Target, the BLUF domain-containing protein from Alphaproteobacteria: MLNYIIYYSFSRSEVSSIELEGILRKARDWNQAHEITGLLIYRFNKMFKRGNFLQIIEGPKNSILLAWERISADPRHHTITVLEDGNFVERNFSAWSMGLKNLDTEMLREVPGFININNDHFWSNPNNLKPTALELLRNFYDMG

Starting nanobody, numbered sequentially along the chain: EVQLVESGGGLVQAGGSLRLSCVASGIDSSLYSRAWYRQPPGNERDWVATIFFRVPEYADSVKGRFTVSRDNAKNTLYLQMNSLEPEDTATYYCWDYRHKIWGQGTLVTVSS

Structure prediction before any mutation:
Amino acid sequence: MLNYIIYYSFSRSEVSSIELEGILRKARDWNQAHEITGLLIYRFNKMFKRGNFLQIIEGPKNSILLAWERISADPRHHTITVLEDGNFVERNFSAWSMGLKNLDTEMLREVPGFININNDHFWSNPNNLKPTALELLRNFYDMG
Amino acid sequence: EVQLVESGGGLVQAGGSLRLSCVASGIDSSLYSRAWYRQPPGNERDWVATIFFRVPEYADSVKGRFTVSRDNAKNTLYLQMNSLEPEDTATYYCWDYRHKIWGQGTLVTVSS
Repeated sequence: MLNYIIYYSFSRSEVSSIELEGILRKARDWNQAHEITGLLIYRFNKMFKRGNFLQIIEGPKNSILLAWERISADPRHHTITVLEDGNFVERNFSAWSMGLKNLDTEMLREVPGFININNDHFWSNPNNLKPTALELLRNFYDMG
Repeated sequence: EVQLVESGGGLVQAGGSLRLSCVASGIDSSLYSRAWYRQPPGNERDWVATIFFRVPEYADSVKGRFTVSRDNAKNTLYLQMNSLEPEDTATYYCWDYRHKIWGQGTLVTVSS
């Protein structure tokens, strides 16, 4: 039995490429060690200089509880809202990955765990996600 | 076939309140991201508020005075506007991020 959480949050400030690389590397290592898979998306709005995180994580119950404690205590974001939680029969993700929108991704392209979410192929594969989770992720991406 | 229709605009004195509605048709009720924008006379459209799922976000100029909300059963987005100021005078538009469509707008005039 796998637990999952989907949450949405606001970044406290613009998150630099260096910070994003750090998040990616540390989170991927930690999540792999705890059998957590999923997707983190950071979306930046250049006009308002504001960013948002949307993440789905899935894994064993104890791992998800530990991950949530780390996420909830992370000072890089605030106003953290659980959009959905529950159980999966099987995994929707093969690994934990991170994608970016409205930011230069050049420094991150070759970092393990980075994925390009800015193409239609990623979004046109419905077998990767529960319909509800896919709709949340897609709508988050479409916000600009 | 997808349409957004705004309503609830009108003339109101400064300090007053209005509630705008945006009804969507031709769209499934699972709409997660919508926004209110406004266009003051002679100016470009400015972002006012966005709601993602059930989480709102506001422009600094309206934070604390305006509240965005939704009723999924009615496929309707609301904007409650309190403590209105003459600078809030504008045509208010509903925007759907997923389908990239605008409504036709509803005029709000705030008199001093």

Every structure and every effect on binding described here comes from a computer model; none has been checked by experiment.

## Variant 1: Ser30, Tyr32, Phe53 and Arg98

Problem: Four mutations enter the starting nanobody together. In CDR1, arginine comes in place of Ser30 and leucine in place of Tyr32; in CDR2, aspartate in place of Phe53; in CDR3, histidine in place of Arg98. What happens to binding?

Solution: The variant is predicted to boost binding by a large margin, and it becomes the running best. Ser30 hardly meets the target, whereas Arg30 forms a salt bridge with the target's Glu135 and a hydrogen bond to the backbone of its Thr132. Leu32 keeps Tyr32's place against the target's Glu135, Leu136 and Asn139, and Asp53 still lies on its Leu83 and Leu136. Arg98 pairs with the target's Asp142 but sits near its like-charged Arg138; His98 keeps a hydrogen bond to Asp142 and touches Asn139 instead. Better-matched charge probably helps, though the mutations' shares cannot be separated.

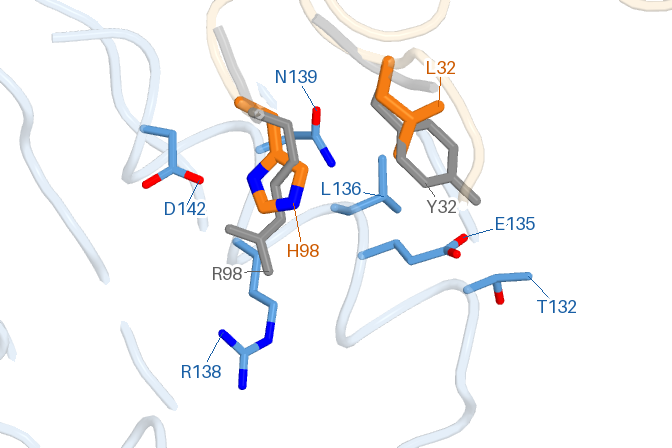
Leucine in place of Tyr32 and histidine in place of Arg98, old side chains gray and new ones orange, with the target's Thr132, Glu135, Leu136, Arg138, Asn139 and Asp142 in blue. Each close-up shows one of several predicted models, with close polar atoms joined by dashes; the text follows the consensus of the predictions, so the two can differ.

## Variant 2: Leu32, Ser33 and Lys100

Problem: The running best now takes arginine in place of Leu32 and alanine in place of Ser33, both in CDR1, plus asparagine in place of Lys100 in CDR3. Does the interface tolerate them?

Solution: This variant is predicted to diminish binding severely, so the running best stands. Leu32 rests on the target's Glu135, Leu136 and Asn139. Ser33 hydrogen-bonds to Asn139 and touches Met143, while Lys100 only grazes Asp142. The model cannot place the new variant reliably, so its contacts are unknown. One plausible factor is that alanine has no hydroxyl with which to keep the bond to Asn139.

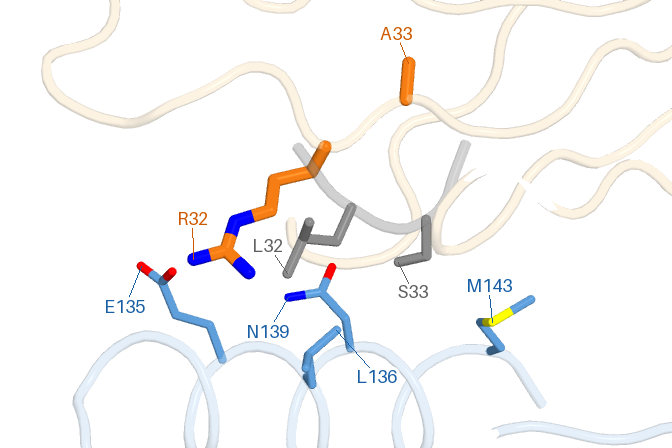
Arginine in place of Leu32 and alanine in place of Ser33, laid onto the earlier design's pose, with the target's Glu135, Leu136, Asn139 and Met143.

## Variant 3: Ser33, Val55 and His98

Problem: What if asparagine comes in place of Ser33 in CDR1, leucine in place of Val55 in CDR2, and tyrosine in place of His98 in CDR3?

Solution: Binding is predicted to diminish greatly, and the running best is kept. Ser33 bonds to the target's Asn139. Val55 nestles against Tyr8, Phe10 and Thr81 on the target's strands, and His98 touches Asn139 while hydrogen-bonding to Asp142. No dependable placement emerges for the replacements. All of them are larger than the residues they replace, so crowding is a reasonable suspicion, but not one that can be pinned on a single position.

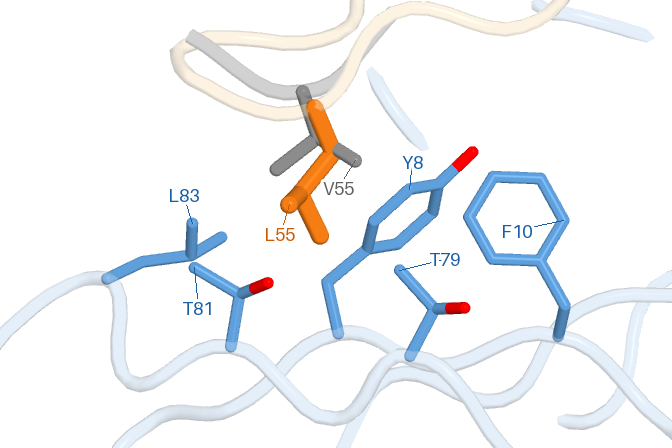
Leucine in place of Val55, laid onto the earlier design's pose, with the target's Tyr8, Phe10, Thr79, Thr81 and Leu83.

## Variant 4: Arg54, Val55, Glu57 and Tyr97

Problem: Three mutations fall in CDR2: glutamine in place of Arg54, phenylalanine in place of Val55 and glycine in place of Glu57. A fourth, in CDR3, puts tryptophan in place of Tyr97. Can the contacts survive?

Solution: The variant is predicted to diminish binding by a wide margin; the running best does not change. Arg54 hydrogen-bonds to the backbone of the target's Val82 and lies on Leu83. Val55 touches Tyr8, Phe10 and Thr81, Glu57 forms a salt bridge with Arg50, and Tyr97 meets Met143. The modelled pose is too uncertain to show what replaces these contacts. Glycine has no side chain to offer Arg50, which may account for part of the loss.

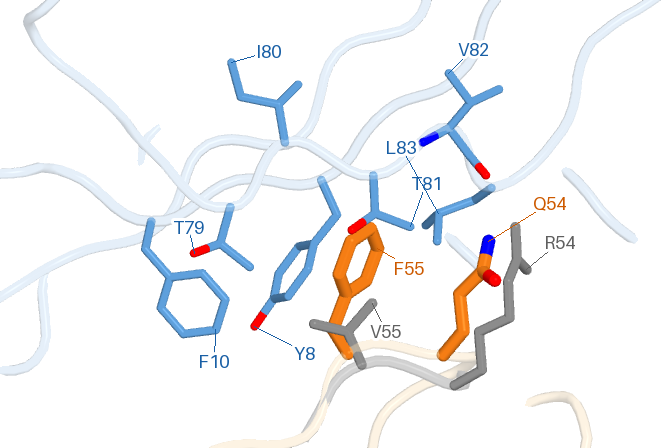
Phenylalanine in place of Val55 and glutamine in place of Arg54, laid onto the earlier design's pose, with the target's Tyr8, Phe10, Thr79, Ile80, Thr81, Val82 and Leu83.

## Variant 5: Thr50, Phe52 and Tyr97

Problem: Suppose asparagine stands in place of Thr50 and glutamine in place of Phe52, both in CDR2, with asparagine also in place of Tyr97 in CDR3. How do these polar side chains fare?

Solution: They are predicted to diminish binding heavily, leaving the running best in place. Phe52 has the broadest reach of the residues changed here, touching the target's Tyr8, Leu83, Leu136, Asn139, Phe140 and Met143. Tyr97 also meets Met143, and Thr50 only brushes it. The variant's own contacts cannot be read with confidence. Glutamine is polar and lacks an aromatic ring, so it is probably a poor match for this largely nonpolar surface.

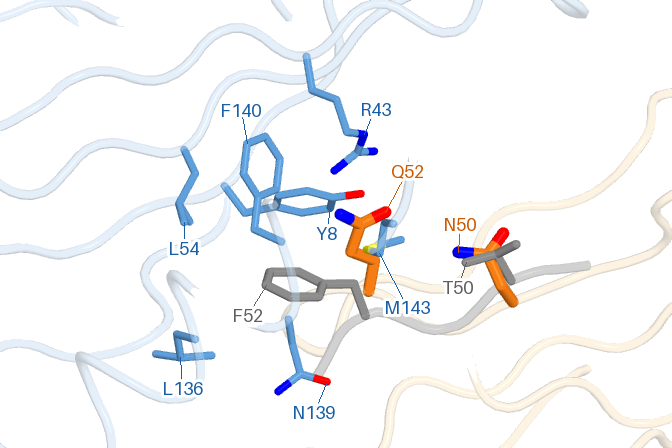
Glutamine in place of Phe52 and asparagine in place of Thr50, laid onto the earlier design's pose, with the target's Tyr8, Arg43, Leu54, Leu136, Asn139, Phe140 and Met143.

## Variant 6: Ser29, Arg30 and Tyr58

Problem: In CDR1, phenylalanine comes in place of Ser29 and histidine in place of Arg30; in CDR2, histidine comes in place of Tyr58. Is histidine a fair substitute for arginine here?

Solution: Not in this company: the variant is predicted to diminish binding sharply, and the running best remains. Arg30 pairs with the target's Glu135 and hydrogen-bonds to the backbone of Thr132. Ser29 and Tyr58 make only marginal contact, with Glu135 and Arg50 respectively. The model does not settle on a position for the variant. Histidine is shorter than arginine and less dependably charged, which may weaken the pairing with Glu135.

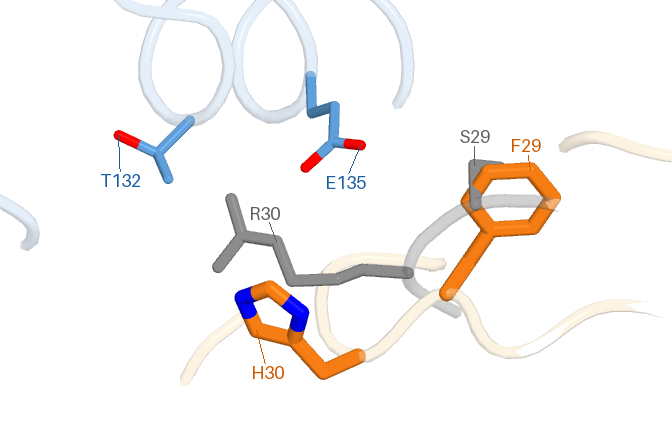
Histidine in place of Arg30 and phenylalanine in place of Ser29, laid onto the earlier design's pose, with the target's Thr132 and Glu135.

## Variant 7: Arg30, Asp53, Pro56 and His98

Problem: Serine returns in place of Arg30 in CDR1, and arginine in place of His98 in CDR3. CDR2 takes tyrosine in place of Asp53 and threonine in place of Pro56. What do these mutations do to the charged contacts?

Solution: The variant is predicted to diminish binding strongly, so it is set aside. Here the new contacts can be read. Ser30 has no lasting contact, so the salt bridge with the target's Glu135 and the hydrogen bond to Thr132 are gone. Arg98 pairs with Asp142 but again sits near like-charged Arg138. Tyr53 still covers Leu83 and Leu136, while Thr56 loses Pro56's faint touch on Phe10. Nearby, Glu57 gives up its salt bridge with Arg50 for a hydrogen bond to Tyr8, Val55 loses Phe10, and Tyr97 gains Asp142. Poorer charge pairing is the likeliest reading.

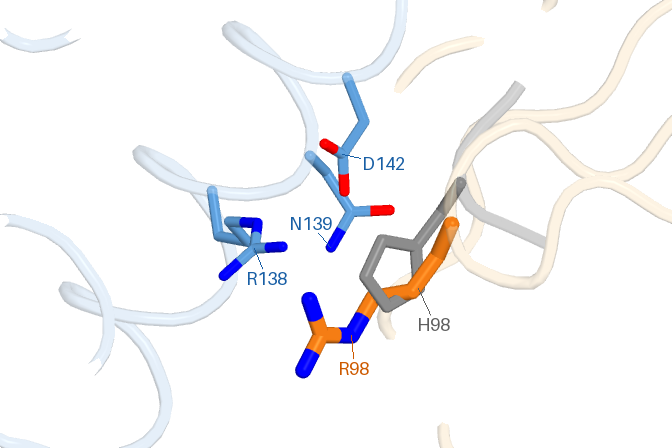
Arginine in place of His98, with the target's Arg138, Asn139 and Asp142.

## Variant 8: Ser29, Phe52 and Arg54

Problem: Tyrosine comes in place of Ser29 in CDR1, with valine in place of Phe52 and lysine in place of Arg54 in CDR2. Are a smaller nonpolar residue and a different positive one good enough?

Solution: Apparently not, as binding is predicted to diminish by a large amount and the running best holds. Phe52 spans the target's Tyr8, Leu83, Leu136, Asn139, Phe140 and Met143. Arg54 bonds to the backbone of Val82, and Ser29 hardly reaches Glu135. The replacements have no pose worth interpreting. Valine is nonpolar but much smaller than phenylalanine, so it probably leaves some of that surface uncovered.

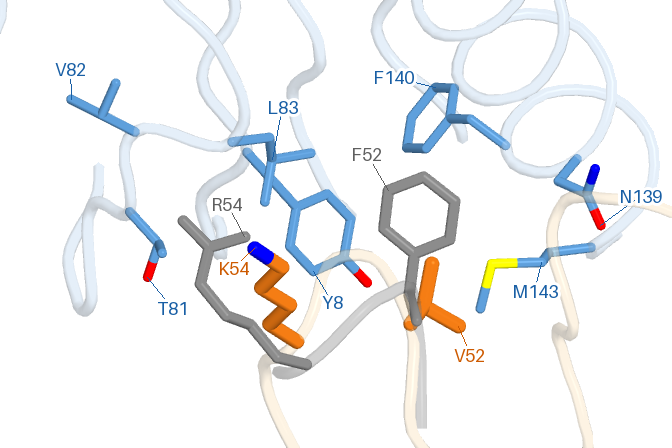
Valine in place of Phe52 and lysine in place of Arg54, laid onto the earlier design's pose, with the target's Tyr8, Thr81, Val82, Leu83, Asn139, Phe140 and Met143.

## Variant 9: Asp53, Arg54 and Pro56

Problem: All the mutations now sit in CDR2: tyrosine in place of Asp53, valine in place of Arg54 and threonine in place of Pro56. Which contacts hold?

Solution: The predicted effect is to diminish binding markedly, and the running best stays put. Tyr53 keeps Asp53's contacts with the target's Leu83 and Leu136. Val54, however, only skims Thr81 and Leu83, and Arg54's hydrogen bond to the backbone of Val82 disappears; nonpolar valine cannot replace it, a likely part of the cost. Thr56 loses the slight touch on Phe10. Farther off, Arg30 loses its contacts with Thr132, and His98 moves against Arg138.

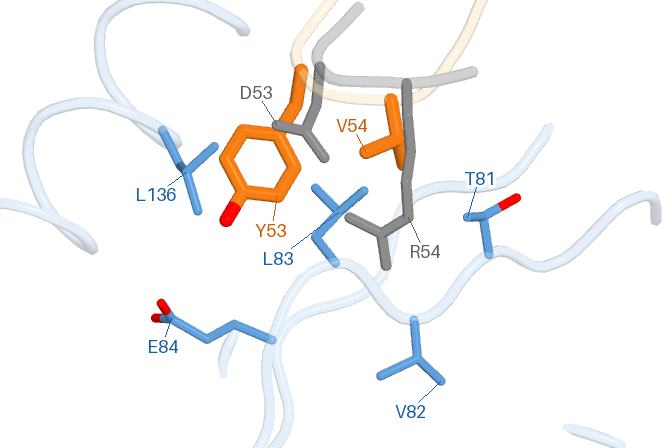
Tyrosine in place of Asp53 and valine in place of Arg54, with the target's Thr81, Val82, Leu83, Glu84 and Leu136.

## Variant 10: Arg30, Leu32, Glu57 and Tyr97

Problem: CDR1 takes threonine in place of Arg30 and histidine in place of Leu32. CDR2 takes arginine in place of Glu57, and CDR3 phenylalanine in place of Tyr97. How does the target respond to the altered charges?

Solution: The combination is predicted to diminish binding profoundly; the running best carries on. Arg30 pairs with the target's Glu135, Glu57 with its Arg50. Leu32 lies on Glu135, Leu136 and Asn139, and Tyr97 on Met143. The new arrangement is not resolved. Arginine at 57 would bring positive charge towards Arg50, so repulsion is a sensible guess. The phenylalanine cannot be judged separately.

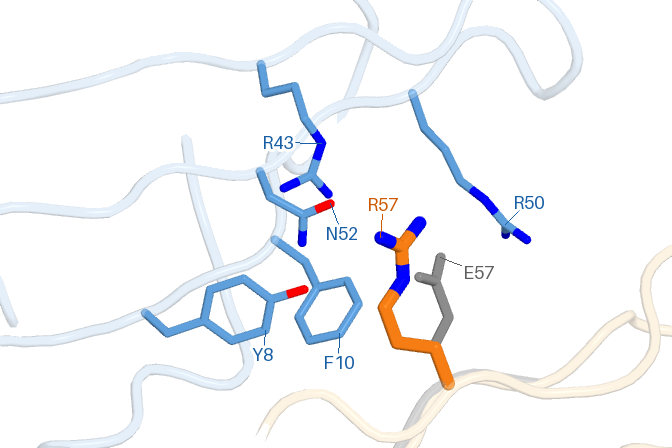
Arginine in place of Glu57, laid onto the earlier design's pose, with the target's Tyr8, Phe10, Arg43, Arg50 and Asn52.

## Variant 11: Phe52, Asp53 and Tyr97

Problem: Does one added hydroxyl matter? Tyrosine comes in place of Phe52 and serine in place of Asp53 in CDR2, with tryptophan in place of Tyr97 in CDR3.

Solution: Together these mutations are predicted to diminish binding severely, and the running best is retained. Phe52 fills a mostly nonpolar area around the target's Tyr8, Leu83, Leu136, Phe140 and Met143, also touching Asn139. Asp53 lies on Leu83 and Leu136, Tyr97 on Met143. The model offers no firm position for the variant. Tyrosine's polar hydroxyl may be unwelcome among those nonpolar side chains, but the other mutations could matter as much.

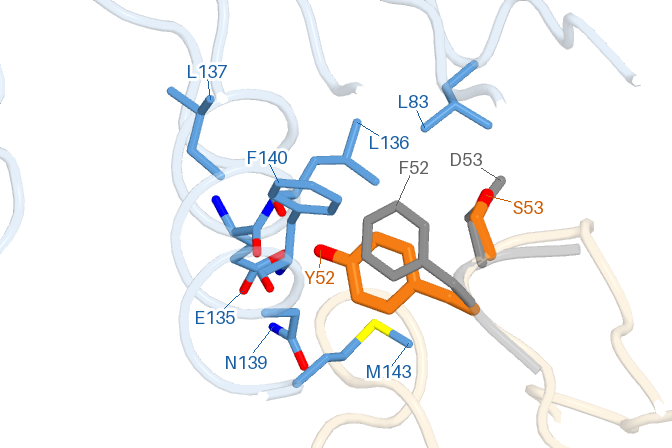
Tyrosine in place of Phe52 and serine in place of Asp53, laid onto the earlier design's pose, with the target's Leu83, Glu135, Leu136, Leu137, Asn139, Phe140 and Met143.

## Variant 12: Ser33, Pro56 and Tyr97

Problem: Glutamine comes in place of Ser33 in CDR1, valine in place of Pro56 in CDR2 and tryptophan in place of Tyr97 in CDR3. Is there room?

Solution: The variant is predicted to diminish binding greatly, so nothing is carried forward. Ser33 hydrogen-bonds to the target's Asn139 and touches Met143, which Tyr97 also meets; Pro56 barely reaches Phe10. The replacements' contacts remain uncertain. Glutamine and tryptophan are both bulkier than the residues they displace, so a tight fit around Met143 may be disturbed.

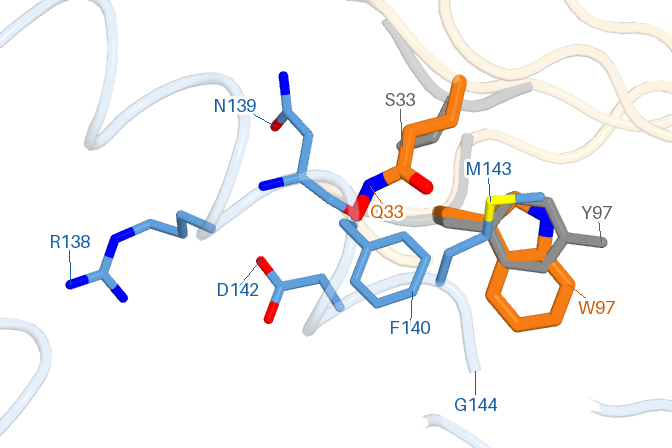
Glutamine in place of Ser33 and tryptophan in place of Tyr97, with the target's Arg138, Asn139, Phe140, Asp142, Met143 and Gly144.

## Variant 13: Arg30, Thr50, Phe52 and Arg54

Problem: Glutamine replaces both arginines, in place of Arg30 in CDR1 and Arg54 in CDR2. CDR2 also takes isoleucine in place of Thr50 and tryptophan in place of Phe52. Can uncharged side chains do the arginines' work?

Solution: Binding is again predicted to diminish by a wide margin, and the running best persists. Arg30 pairs with the target's Glu135 and bonds to the backbone of Thr132; Arg54 bonds to the backbone of Val82. Phe52 covers the nonpolar patch around Phe140, and Thr50 just touches Met143. No new contact can be trusted. Glutamine is polar but uncharged, so it cannot form a salt bridge with Glu135, one probable cost among several.

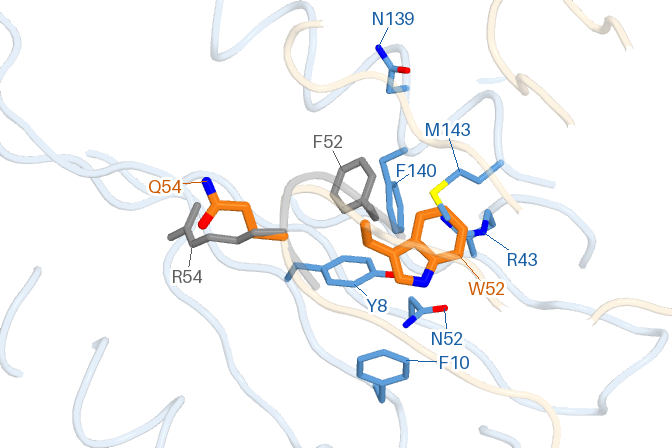
Tryptophan in place of Phe52 and glutamine in place of Arg54, laid onto the earlier design's pose, with the target's Tyr8, Phe10, Arg43, Asn52, Asn139, Phe140 and Met143.

## Variant 14: Leu32, Phe52 and Glu57

Problem: Isoleucine comes in place of Leu32 in CDR1, while CDR2 takes tyrosine in place of Phe52 and leucine in place of Glu57. Which is the riskiest change?

Solution: The set is predicted to diminish binding strongly, and the running best is unchanged, but the result does not single out a culprit. Leu32 sits on the target's Glu135, Leu136 and Asn139, Phe52 on its nonpolar patch, and Glu57 beside Phe10 and Arg50. The variant's placement is unclear. Leucine carries no charge to pair with Arg50, the simplest partial explanation.

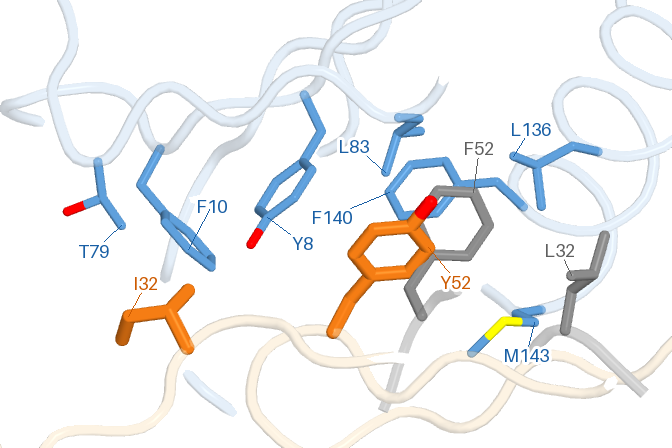
Tyrosine in place of Phe52 and isoleucine in place of Leu32, with the target's Tyr8, Phe10, Thr79, Leu83, Leu136, Phe140 and Met143.

## Variant 15: Ser33, Arg54 and His98

Problem: Glutamine comes in place of Ser33 in CDR1 and of Arg54 in CDR2, and phenylalanine in place of His98 in CDR3. What becomes of the hydrogen bonds?

Solution: The variant is predicted to diminish binding heavily, so the running best survives. Each original residue hydrogen-bonds to the target: Ser33 to Asn139, Arg54 to the backbone of Val82, His98 to Asp142. Whether any bond remains cannot be told from so uncertain a pose. Phenylalanine's side chain cannot hydrogen-bond to Asp142 as histidine's does, which plausibly contributes.

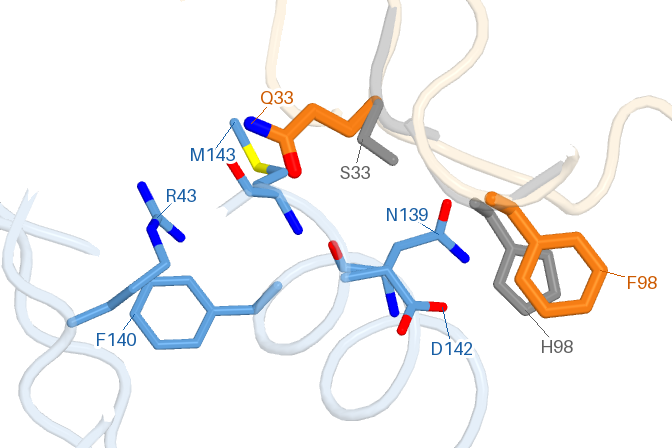
Phenylalanine in place of His98 and glutamine in place of Ser33, laid onto the earlier design's pose, with the target's Arg43, Asn139, Phe140, Asp142 and Met143.

## Variant 16: Ser33, Phe52 and Glu57

Problem: Leucine comes in place of Ser33 in CDR1 and of Glu57 in CDR2, alongside tryptophan in place of Phe52 in CDR2. Does more nonpolar surface help?

Solution: It is predicted to diminish binding by a large margin, and the running best stays. Ser33 bonds to the target's Asn139, Glu57 pairs with Arg50, and Phe52 covers the patch that includes Tyr8, Leu136 and Phe140. The model gives no clear view of the replacements. Leucine can make neither the hydrogen bond nor the salt bridge, so lost polar partners are a likely factor.

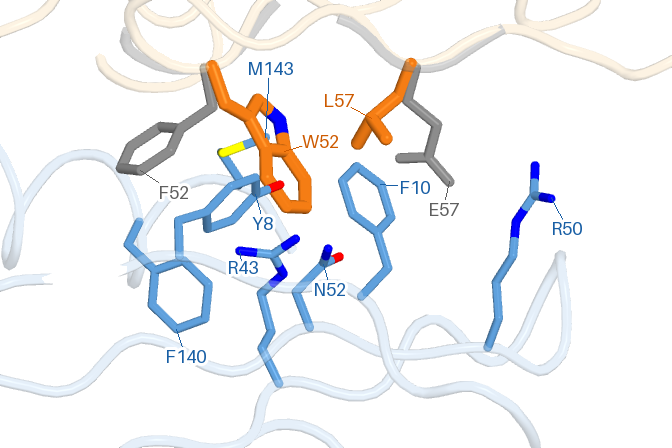
Tryptophan in place of Phe52 and leucine in place of Glu57, laid onto the earlier design's pose, with the target's Tyr8, Phe10, Arg43, Arg50, Asn52, Phe140 and Met143.

## Variant 17: Arg34, Tyr97 and His99

Problem: Methionine comes in place of Arg34 in CDR1; in CDR3, phenylalanine comes in place of Tyr97 and arginine in place of His99. Can mutations largely away from the target matter?

Solution: This variant is predicted to boost binding plainly, and it replaces the running best. Positions 34 and 99 have no lasting contact with the target before or after. Phe97 keeps Tyr97's contact with the target's Met143, and Arg54 loses its contact with Leu83. These contacts do not explain the gain. Phenylalanine's less polar ring may suit Met143, but that is only a possibility.

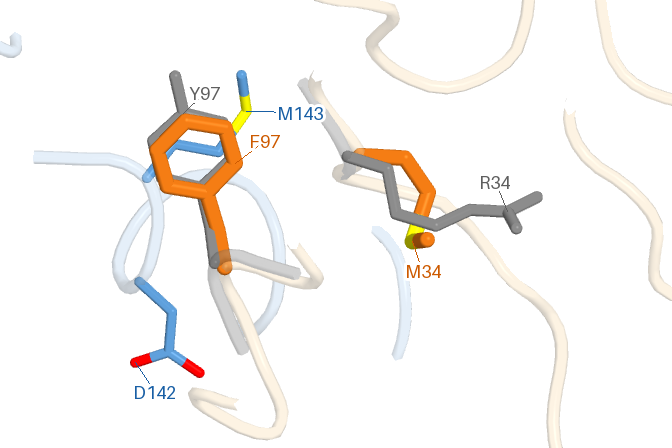
Phenylalanine in place of Tyr97 and methionine in place of Arg34, with the target's Asp142 and Met143.

## What this target wants from a binder

The last variant is the overall best, predicted to bind far more strongly than the starting nanobody: EVQLVESGGGLVQAGGSLRLSCVASGIDSRLLSMAWYRQPPGNERDWVATIFDRVPEYADSVKGRFTVSRDNAKNTLYLQMNSLEPEDTATYYCWDFHRKIWGQGTLVTVSS

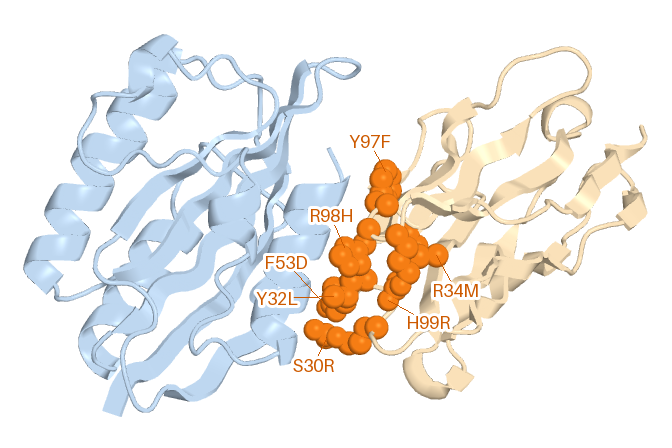
The whole final complex, target pale blue and binder pale orange, with the side chains that differ from the start as orange spheres.

The predictions favor a nonpolar core framed by matched polar contacts. At the core, Phe52 lies among the target's Tyr8, Leu54, Leu83, Leu136, Phe140 and Met143. Variants with glutamine, valine, tyrosine or tryptophan there all fare far worse, though always with other mutations. Compact Val55 sits against Tyr8, Phe10 and Thr81, and variants with leucine or phenylalanine there also lose. Leu32 suits the surface around Leu136, and Phe97 is compatible with Met143, although phenylalanine at 97 also appears in a losing combination.

Around that core, charge should be matched: a positive side chain at 30 for Glu135, and a negative one at 57 for Arg50. Arg54 serves the backbone of Val82, and every variant that replaces it, even with lysine, does worse. Small Ser33 suits Asn139, and His98 suits Asp142 without the crowding of like charge beside Arg138 seen with arginine.

The predictions advise against removing or reversing the charges at 30 and 57, putting polar or undersized residues at 52, and enlarging 33 or 55. Asp53 is less certain: tyrosine keeps its contacts, but only in losing company. Because every variant combines mutations, these are preferences of the model, not proven rules for single positions.